A binder for this site on the dephospho-CoA kinase/protein folding accessory domain-containing protein of Mammaliicoccus faced a problem of mixed chemistry. Hydrophobic side chains lay among lysines, arginines and acidic residues, spread over helices, strands and loops. Nonpolar surface had to be covered without stranding the charges beside it.

Target sequence: MKITIESHRSDWANTYAKEANKISQIFGKELVDIYHIGSTSIPGIMAKPIIDILPVVKDINKVDQYNSYFENIDYEVLGEFGIENRRYFTKSDKVTNERLFHVHTFDIHNKTDINRHLAFKAYLIKHPDIAKEYSNLKETLFAKFNGDKESYINGKDSFIKQTEAKALVWYKENETR

Starting design, a 64-residue minibinder: MTDKELLEEMKEYLDDFFVKRFGIGDSDDDDPYYQEGLRIYKEYMKLYQKVYGPNAQPKFKTYQ

Backbone model:
């Protein structure tokens, strides 16, 4: 499978909005909020063209009742997929098998996971120099993908963990809710 | 190998897989490690729910 990193595309926001509307219709009154997250939500950085969506629901345990509705619009249902109290869904193009969407669902009481994603986004938007650093790191690691897999994983993970920690402190002290 | 022993072996792999990955919404889906982890995760969940019930949810060692 060929996978590329692209410059930020202005149509990603519209692609998010259309899919977020479908997800909002699935959850109905269970939905509290829905967010565009991940690198495609941050102007000025390189990203894979995969839209990350974070719906916030009232009760994570009720989300499983909606699994068939997600499947009906071509999502794969992956349960928690490694993050406790998350419901994870993915959609791929049926013809090309390219990944299109990731859906990271949390309930309103899971402030830790919600803020972790929102703080990371907000921090990089407010700090373009750090966003550029992340973008450059991804390009470097992508070029080394087949030749240095452990450096790719560990290098990206280290940057994200350090940046997330800084972002959470900044977010709690400098943003109004 | 019993179902529970196989689950323990797969969980060891999946714990390592999830510790090295994170869920901030910028996943590595194009990563060959992701594709293998996803395959093993699906098989693990099928067997886990056979053993512990269709609504059972395992806990993994994850993002730290």
């Amino acid at each position: 499978m060929k996978i590329t990193i692209e410059s930020h595309r202005s149509d990603w926001a519209n692609t998010y909005a259309k899919e977020a509307n479908k997800i909002s219709q699935i959850f109905g009154k269970e939905l509290v909020d829905i967010y565009h997250i991940g690198s495609t939500s941050i102007p000025g950085i390189m990203a894979k063209p995969i839209i990350d969506i974070l719906p916030v629901v009232k009760d994570i345990n009720k989300v499983d009742q909606y699994n068939s509705y997600f499947e009906n619009i071509d999502y794969e249902v992956l349960g928690e997929f490694g993050i406790e109290n998350r419901r994870y869904f993915t959609k791929s193009d049926k013809v090309t098998n390219e990944r299109l969407f990731h859906v990271h669902t949390f309930d309103i009481h899971n402030k830790t996971d919600i803020n972790r994603h929102l703080a990371f986004k907000a921090y990089l938007i407010k700090h373009p120099d750090i966003a550029k650093e992340y973008s450059n790191l991804k390009e470097t690691l992508f070029a080394k993908f087949n030749g240095d897999k452990e450096s790719y994983i560990n290098g990206k993970d280290s940057f994200i963990k350090q940046t997330e920690a800084k972002a959470l402190v900044w977010y709690k002290e400098n943003e109004t809710r | 190998m019993t179902d529970k022993e196989l689950l323990e072996e797969m969980k060891e792999y999946l714990d390592d897989f999830f510790v090295k990955r994170f869920g901030i919404g910028d996943s590595d889906d194009d990563d060959p490690y992701y594709q293998e982890g996803l395959r093993i995760y699906k098989e693990y969940m099928k067997l886990y729910q056979k053993v512990y019930g269709p609504n059972a949810q395992p806990k993994f060692k994850t993002y730290q």

All structures and outcomes here were computed with a model, and none was measured. Mutations always refer to the binder, and target residues are marked as such.

## Mutant 1: D30→S + Y34→F

D30→S + Y34→F left predicted affinity about the same as in the starting design. In the loop between the binder's helices, D30 had formed a salt bridge with target K48, whereas serine only grazed target K48 and I50. In helix 2, F34 lacked the hydroxyl that had hydrogen-bonded to target R99, but its ring stayed against target F81 and also met target H102. Neither polar contact seemed essential here, although opposing effects could have cancelled. The starting sequence remained the working design.

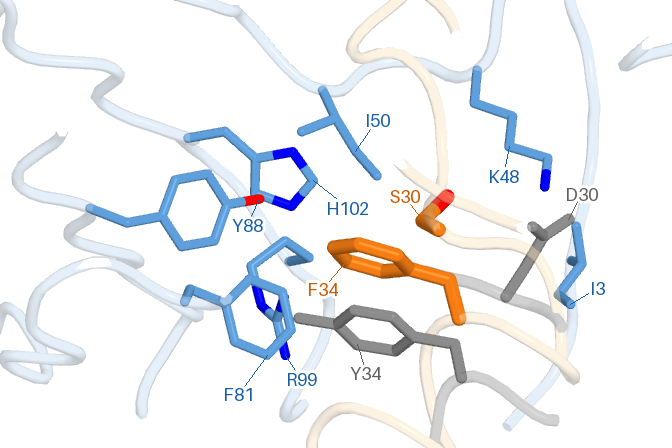
D30→S + Y34→F near target K48, F81, R99 and H102, with old side chains in gray, new ones in orange and target residues in blue. These views use one predicted model apiece and draw its polar contacts as dashes; the text goes by what most predictions agree on, which may be fewer bonds.

## Mutant 2: F18→V + K59→A

F18→V + K59→A was computed to be strongly unfavorable. F18, in helix 1, had rested against target F81 and G82, while K59, in the C-terminal tail, had formed a salt bridge with target E84. The model could not place the mutant reliably, so its contacts were unknown. Losing aromatic surface or losing the charge pair could each explain the result, and neither mutation was kept.

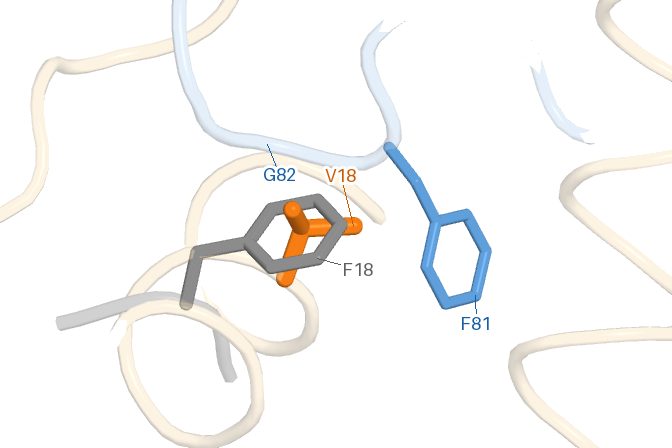
F18→V beside target F81 and G82.

## Mutant 3: L38→Y

L38→Y was neither favored nor disfavored by the calculation. Like leucine, tyrosine at this helix 2 position lay against target L78 and F81, and it added hydrogen bonds to target E76 and R99. Elsewhere, the backbone bond from binder G23 to target R116 disappeared. New hydrogen bonds must compete with those made to water, so they may have offered little net gain. The working design was unchanged.

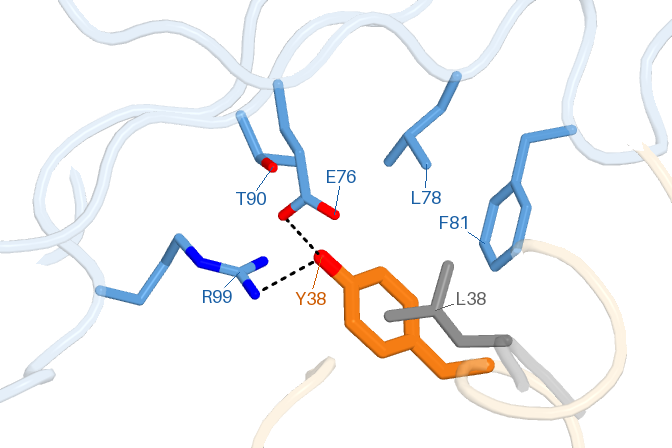
L38→Y among target E76, L78, F81 and R99.

## Mutant 4: Y33→M

With Y33→M, predicted affinity held roughly steady. The tyrosine, near the start of helix 2, had leaned on target K149 and I153, while methionine only brushed target E150. Binder D31 picked up contact with target I153, which may have compensated, or the ring may have contributed little to begin with. The mutation was set aside.

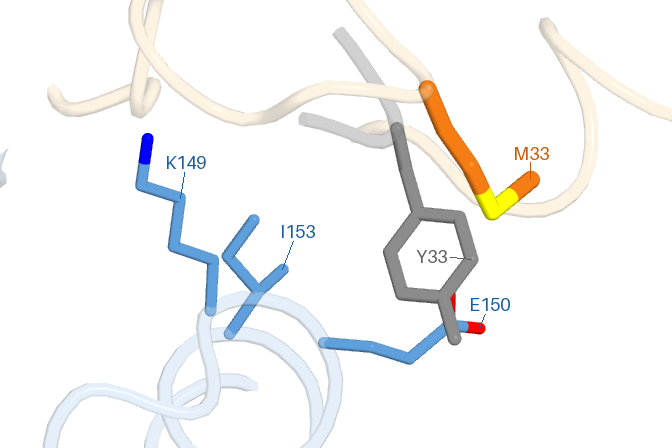
Y33→M near target K149, E150 and I153.

## Mutant 5: T62→Q

T62→Q increased predicted affinity. Threonine in the binder's tail had scarcely reached target G82, but glutamine hydrogen-bonded to the backbone of target G82 and E84 and lay against the latter. Its longer, amide-tipped side chain probably let the tail fasten onto this target loop. Binder Y34 also gained a hydrogen bond to target Y88, although the salt bridges from binder D26 and D30 to target K138 and K48, respectively, were lost. This mutant became the working design.

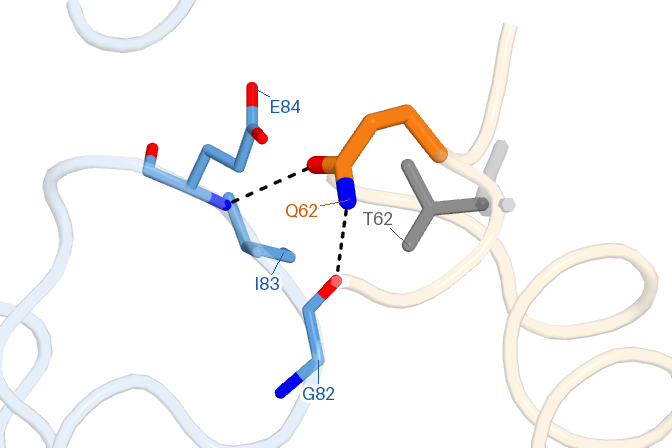
T62→Q beside target G82, I83 and E84.

## Mutant 6: L38→Y with Q62 present

On the new working design, L38→Y was disfavored by the calculation. Tyrosine preserved leucine's contacts with target L78 and F81 and hydrogen-bonded to target E76, T90 and R99. However, the binder shifted, so that its Y34 lost the bond to target Y88 and its Q62 no longer rested on target E84. The rearrangement may have cost more than the local bonds returned, and the mutant was dropped.

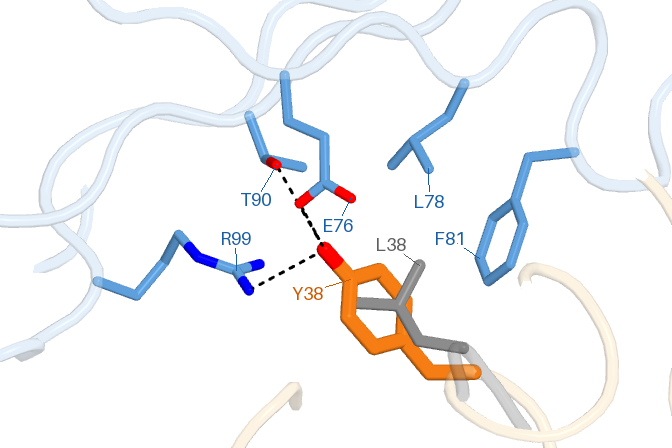
L38→Y with target E76, L78, F81, T90 and R99.

## Mutant 7: D26→M + L38→Y

D26→M + L38→Y made the design less likely to bind, by the model. Loop residue D26, which in the working design paired with target R86, gave way to a methionine lying against target H117, F120 and E164. Y38 made the same contacts as in mutant 6, and again the binder shifted and its Y34 lost the bond to target Y88. Since L38→Y alone had also been unfavorable, the decline could not be assigned to methionine. The working design stayed as it was.

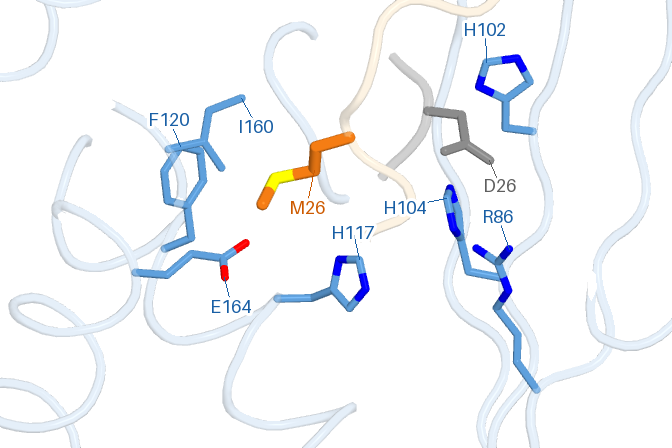
D26→M with target R86, H117, F120 and E164.

## Mutant 8: F22→S + L38→Y

F22→S + L38→Y was computed to be favorable. F22, in helix 1, had made no lasting contact with the target, whereas S22 formed a backbone hydrogen bond to target R116. Y38 covered target L78 and F81, as leucine had, and bonded to target E76. Binder D30 regained its salt bridge to target K48, and binder Q64 gained a backbone bond to target K161.

Comparison with mutant 6 showed that F22→S made the difference when Y38 was present, perhaps because removing a bulky ring let the backbone settle differently. Serine was not tested alongside L38. Both mutations were carried forward.

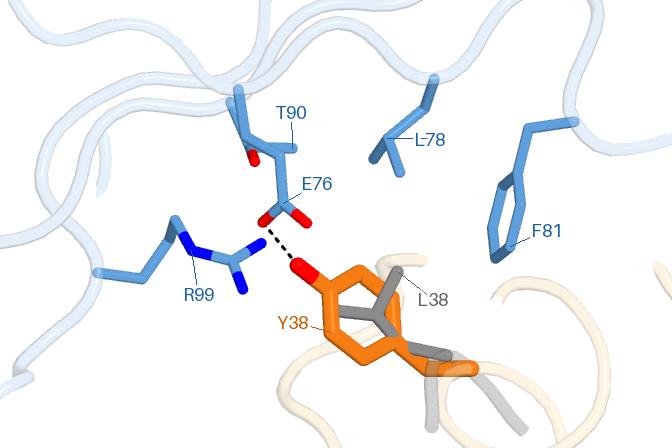
L38→Y shown against target E76, L78 and F81.

## Mutant 9: Y33→E + M45→L

Predicted affinity increased with Y33→E + M45→L, both in helix 2. Y33 had bonded to the backbone of target F145 and contacted target K149, Y152 and I153, while glutamate found no stable partner. Conversely, M45 had no persistent contact, and leucine reached target L78. In the tail, binder N55 met target D64 and binder Q57 bonded to the backbone of target E80. Fuller hydrophobic cover of target L78 was a plausible explanation, but the mutations were not tested separately. Both entered the working design.

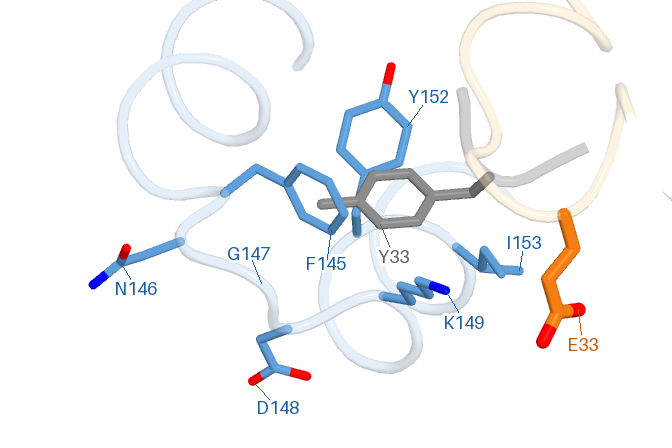
Y33→E near target F145, K149, Y152 and I153.

## Mutant 10: R21→W + D26→M

The calculation favored R21→W + D26→M. R21, in helix 1, had lacked a consistent target partner, and tryptophan laid its broad ring on target I153. D26 gave up a hydrogen bond to target S39 and a salt bridge to target K138, with methionine settling against target K156 and D157. Binder K20 gained contacts with target E150 and I153, and binder G25 a backbone bond to target K156, while the bonds from binder S22 to target R116 and binder Y34 to target R99 were lost.

Added nonpolar contact along this target helix may have outweighed the polar losses, though neither mutation could be credited alone. The pair was retained in the working design.

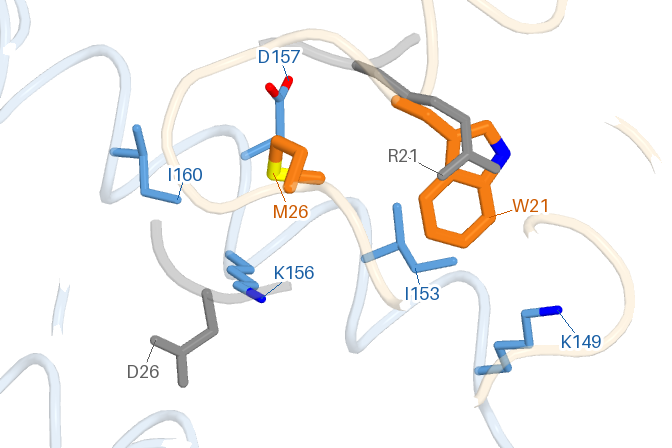
R21→W + D26→M near target I153, K156 and D157, with the old binder laid onto the new pose.

## Mutant 11: D29→E + E33→D

D29→E + E33→D was computed to be about neutral. Loop residue E29 reproduced aspartate's salt bridge to target R99 and hydrogen bond to target H102. Binder E33 had by now paired with target K149, and D33 did likewise. At these positions, a difference of one methylene group appeared tolerable with the charge preserved. Neither mutation was adopted.

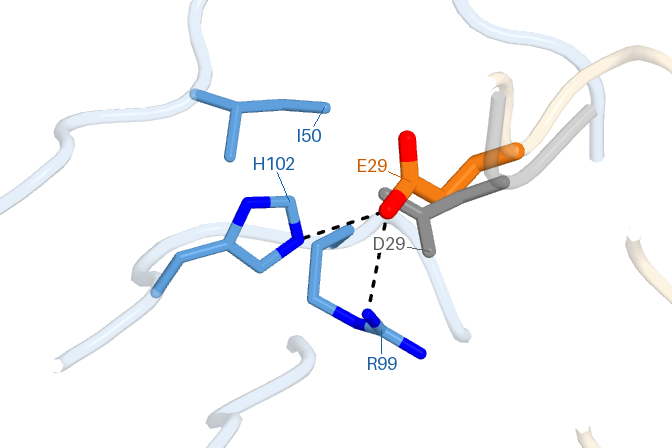
D29→E beside target I50, R99 and H102.

## Mutant 12: Y38→K

Y38→K decreased predicted affinity. Tyrosine had hydrogen-bonded to target E76 and T90 while covering target L78 and F81. Lysine still touched that hydrophobic pair and formed a salt bridge with target E76, but it brought a positive charge close to target R99. Repulsion, together with loss of the ring, probably outweighed the new pairing. The working design kept Y38.

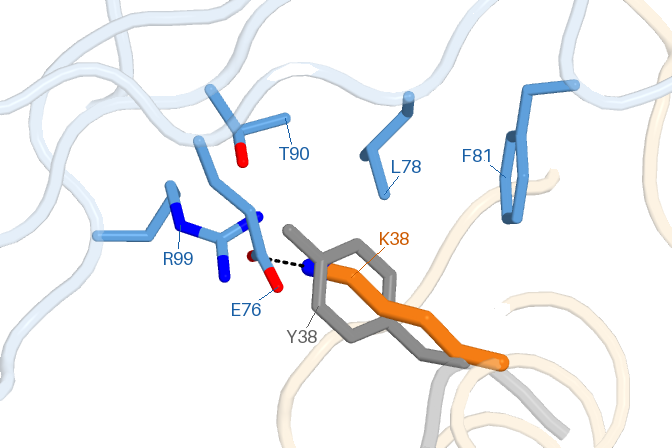
Y38→K among target E76, L78, F81, T90 and R99.

## Mutant 13: D31→S + Y34→A

The mutant carrying D31→S + Y34→A was less likely to bind, by the model. Loop residue D31 had formed a salt bridge with target K149, whereas serine merely skimmed target I153. Alanine lost the contact that Y34 had made with target F81. The binder loop gained backbone bonds elsewhere, but its G25 and M26 lost contacts with target K156. The missing ring, the missing charge or both may have been responsible, and the pair was discarded.

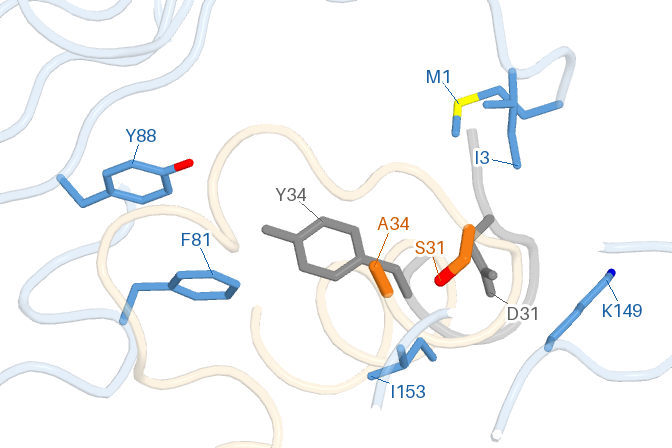
D31→S + Y34→A with target F81, Y88, K149 and I153.

## Mutant 14: D28→R + D31→N

D28→R + D31→N was computed to be unfavorable. D28 had paired with target K48, and arginine found no regular partner. N31 stayed against target K149 but could not preserve aspartate's salt bridge, and binder E33 lost its own bridge to that lysine. Making the loop less acidic probably suited these basic neighbors poorly. Both aspartates remained in the working design.

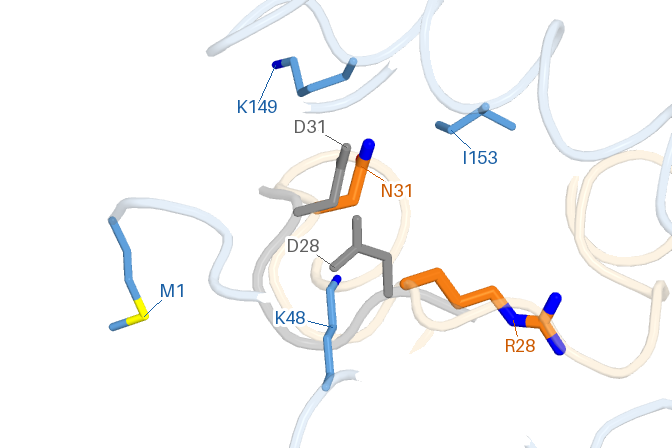
D28→R + D31→N near target K48, K149 and I153.

## Mutant 15: G25→E + D30→Y

G25→E + D30→Y produced no clear change in predicted affinity. In the loop, E25 kept glycine's backbone bond to target K156, added hydrogen bonds to target S39 and Y134, and lay against target F120, Y134 and I160. It also approached the like-charged target D52. Y30 replaced the salt bridge to target K48 with simple packing. The electrostatic costs may have offset the added contacts, and the mutations were not carried forward.

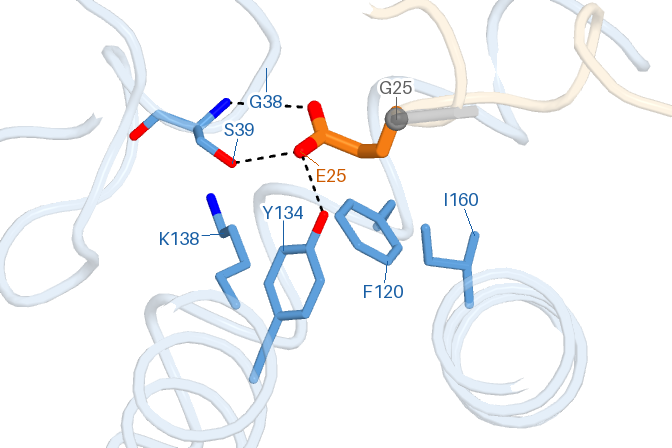
G25→E among target S39, F120, Y134 and I160.

## The resulting design and what the target favored

The best design overall was mutant 10, which carried R21→W + F22→S + D26→M + Y33→E + L38→Y + M45→L + T62→Q. Its predicted affinity was far higher than that of the start, and its interface was modelled with confidence.

Final sequence: MTDKELLEEMKEYLDDFFVKWSGIGMSDDDDPEYQEGYRIYKEYLKLYQKVYGPNAQPKFKQYQ

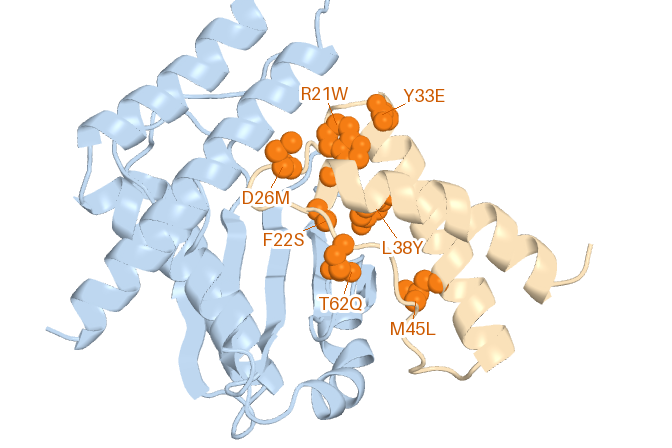
The whole final complex, with the target in pale blue, the binder in pale orange and side chains that differ from the start as orange spheres.

The predictions favored aromatic and aliphatic cover for target L78 and F81, supplied by binder F18, Y34, Y38, Y41 and L45. Binder W21, I24 and M26 added nonpolar contact along the target helices. Position 38 depended on context, with tyrosine appearing in a favorable step only alongside serine at binder position 22.

Around these patches, the model preferred an acidic binder loop, with D28 and D30 facing target K48, D29 facing target R99 and D31 facing target K149, although D30 appeared replaceable. In the tail, it favored a glutamine at position 62 that could reach the target backbone. Binder position 33 accepted varied side chains.

The calculations argued against lysine at binder position 38, close to target R99. On the evidence of paired mutations, they also argued against stripping the negative charge from binder D28 and D31, against losing the Y34 ring together with the D31 charge, and most strongly against shrinking F18 while removing the charge of K59.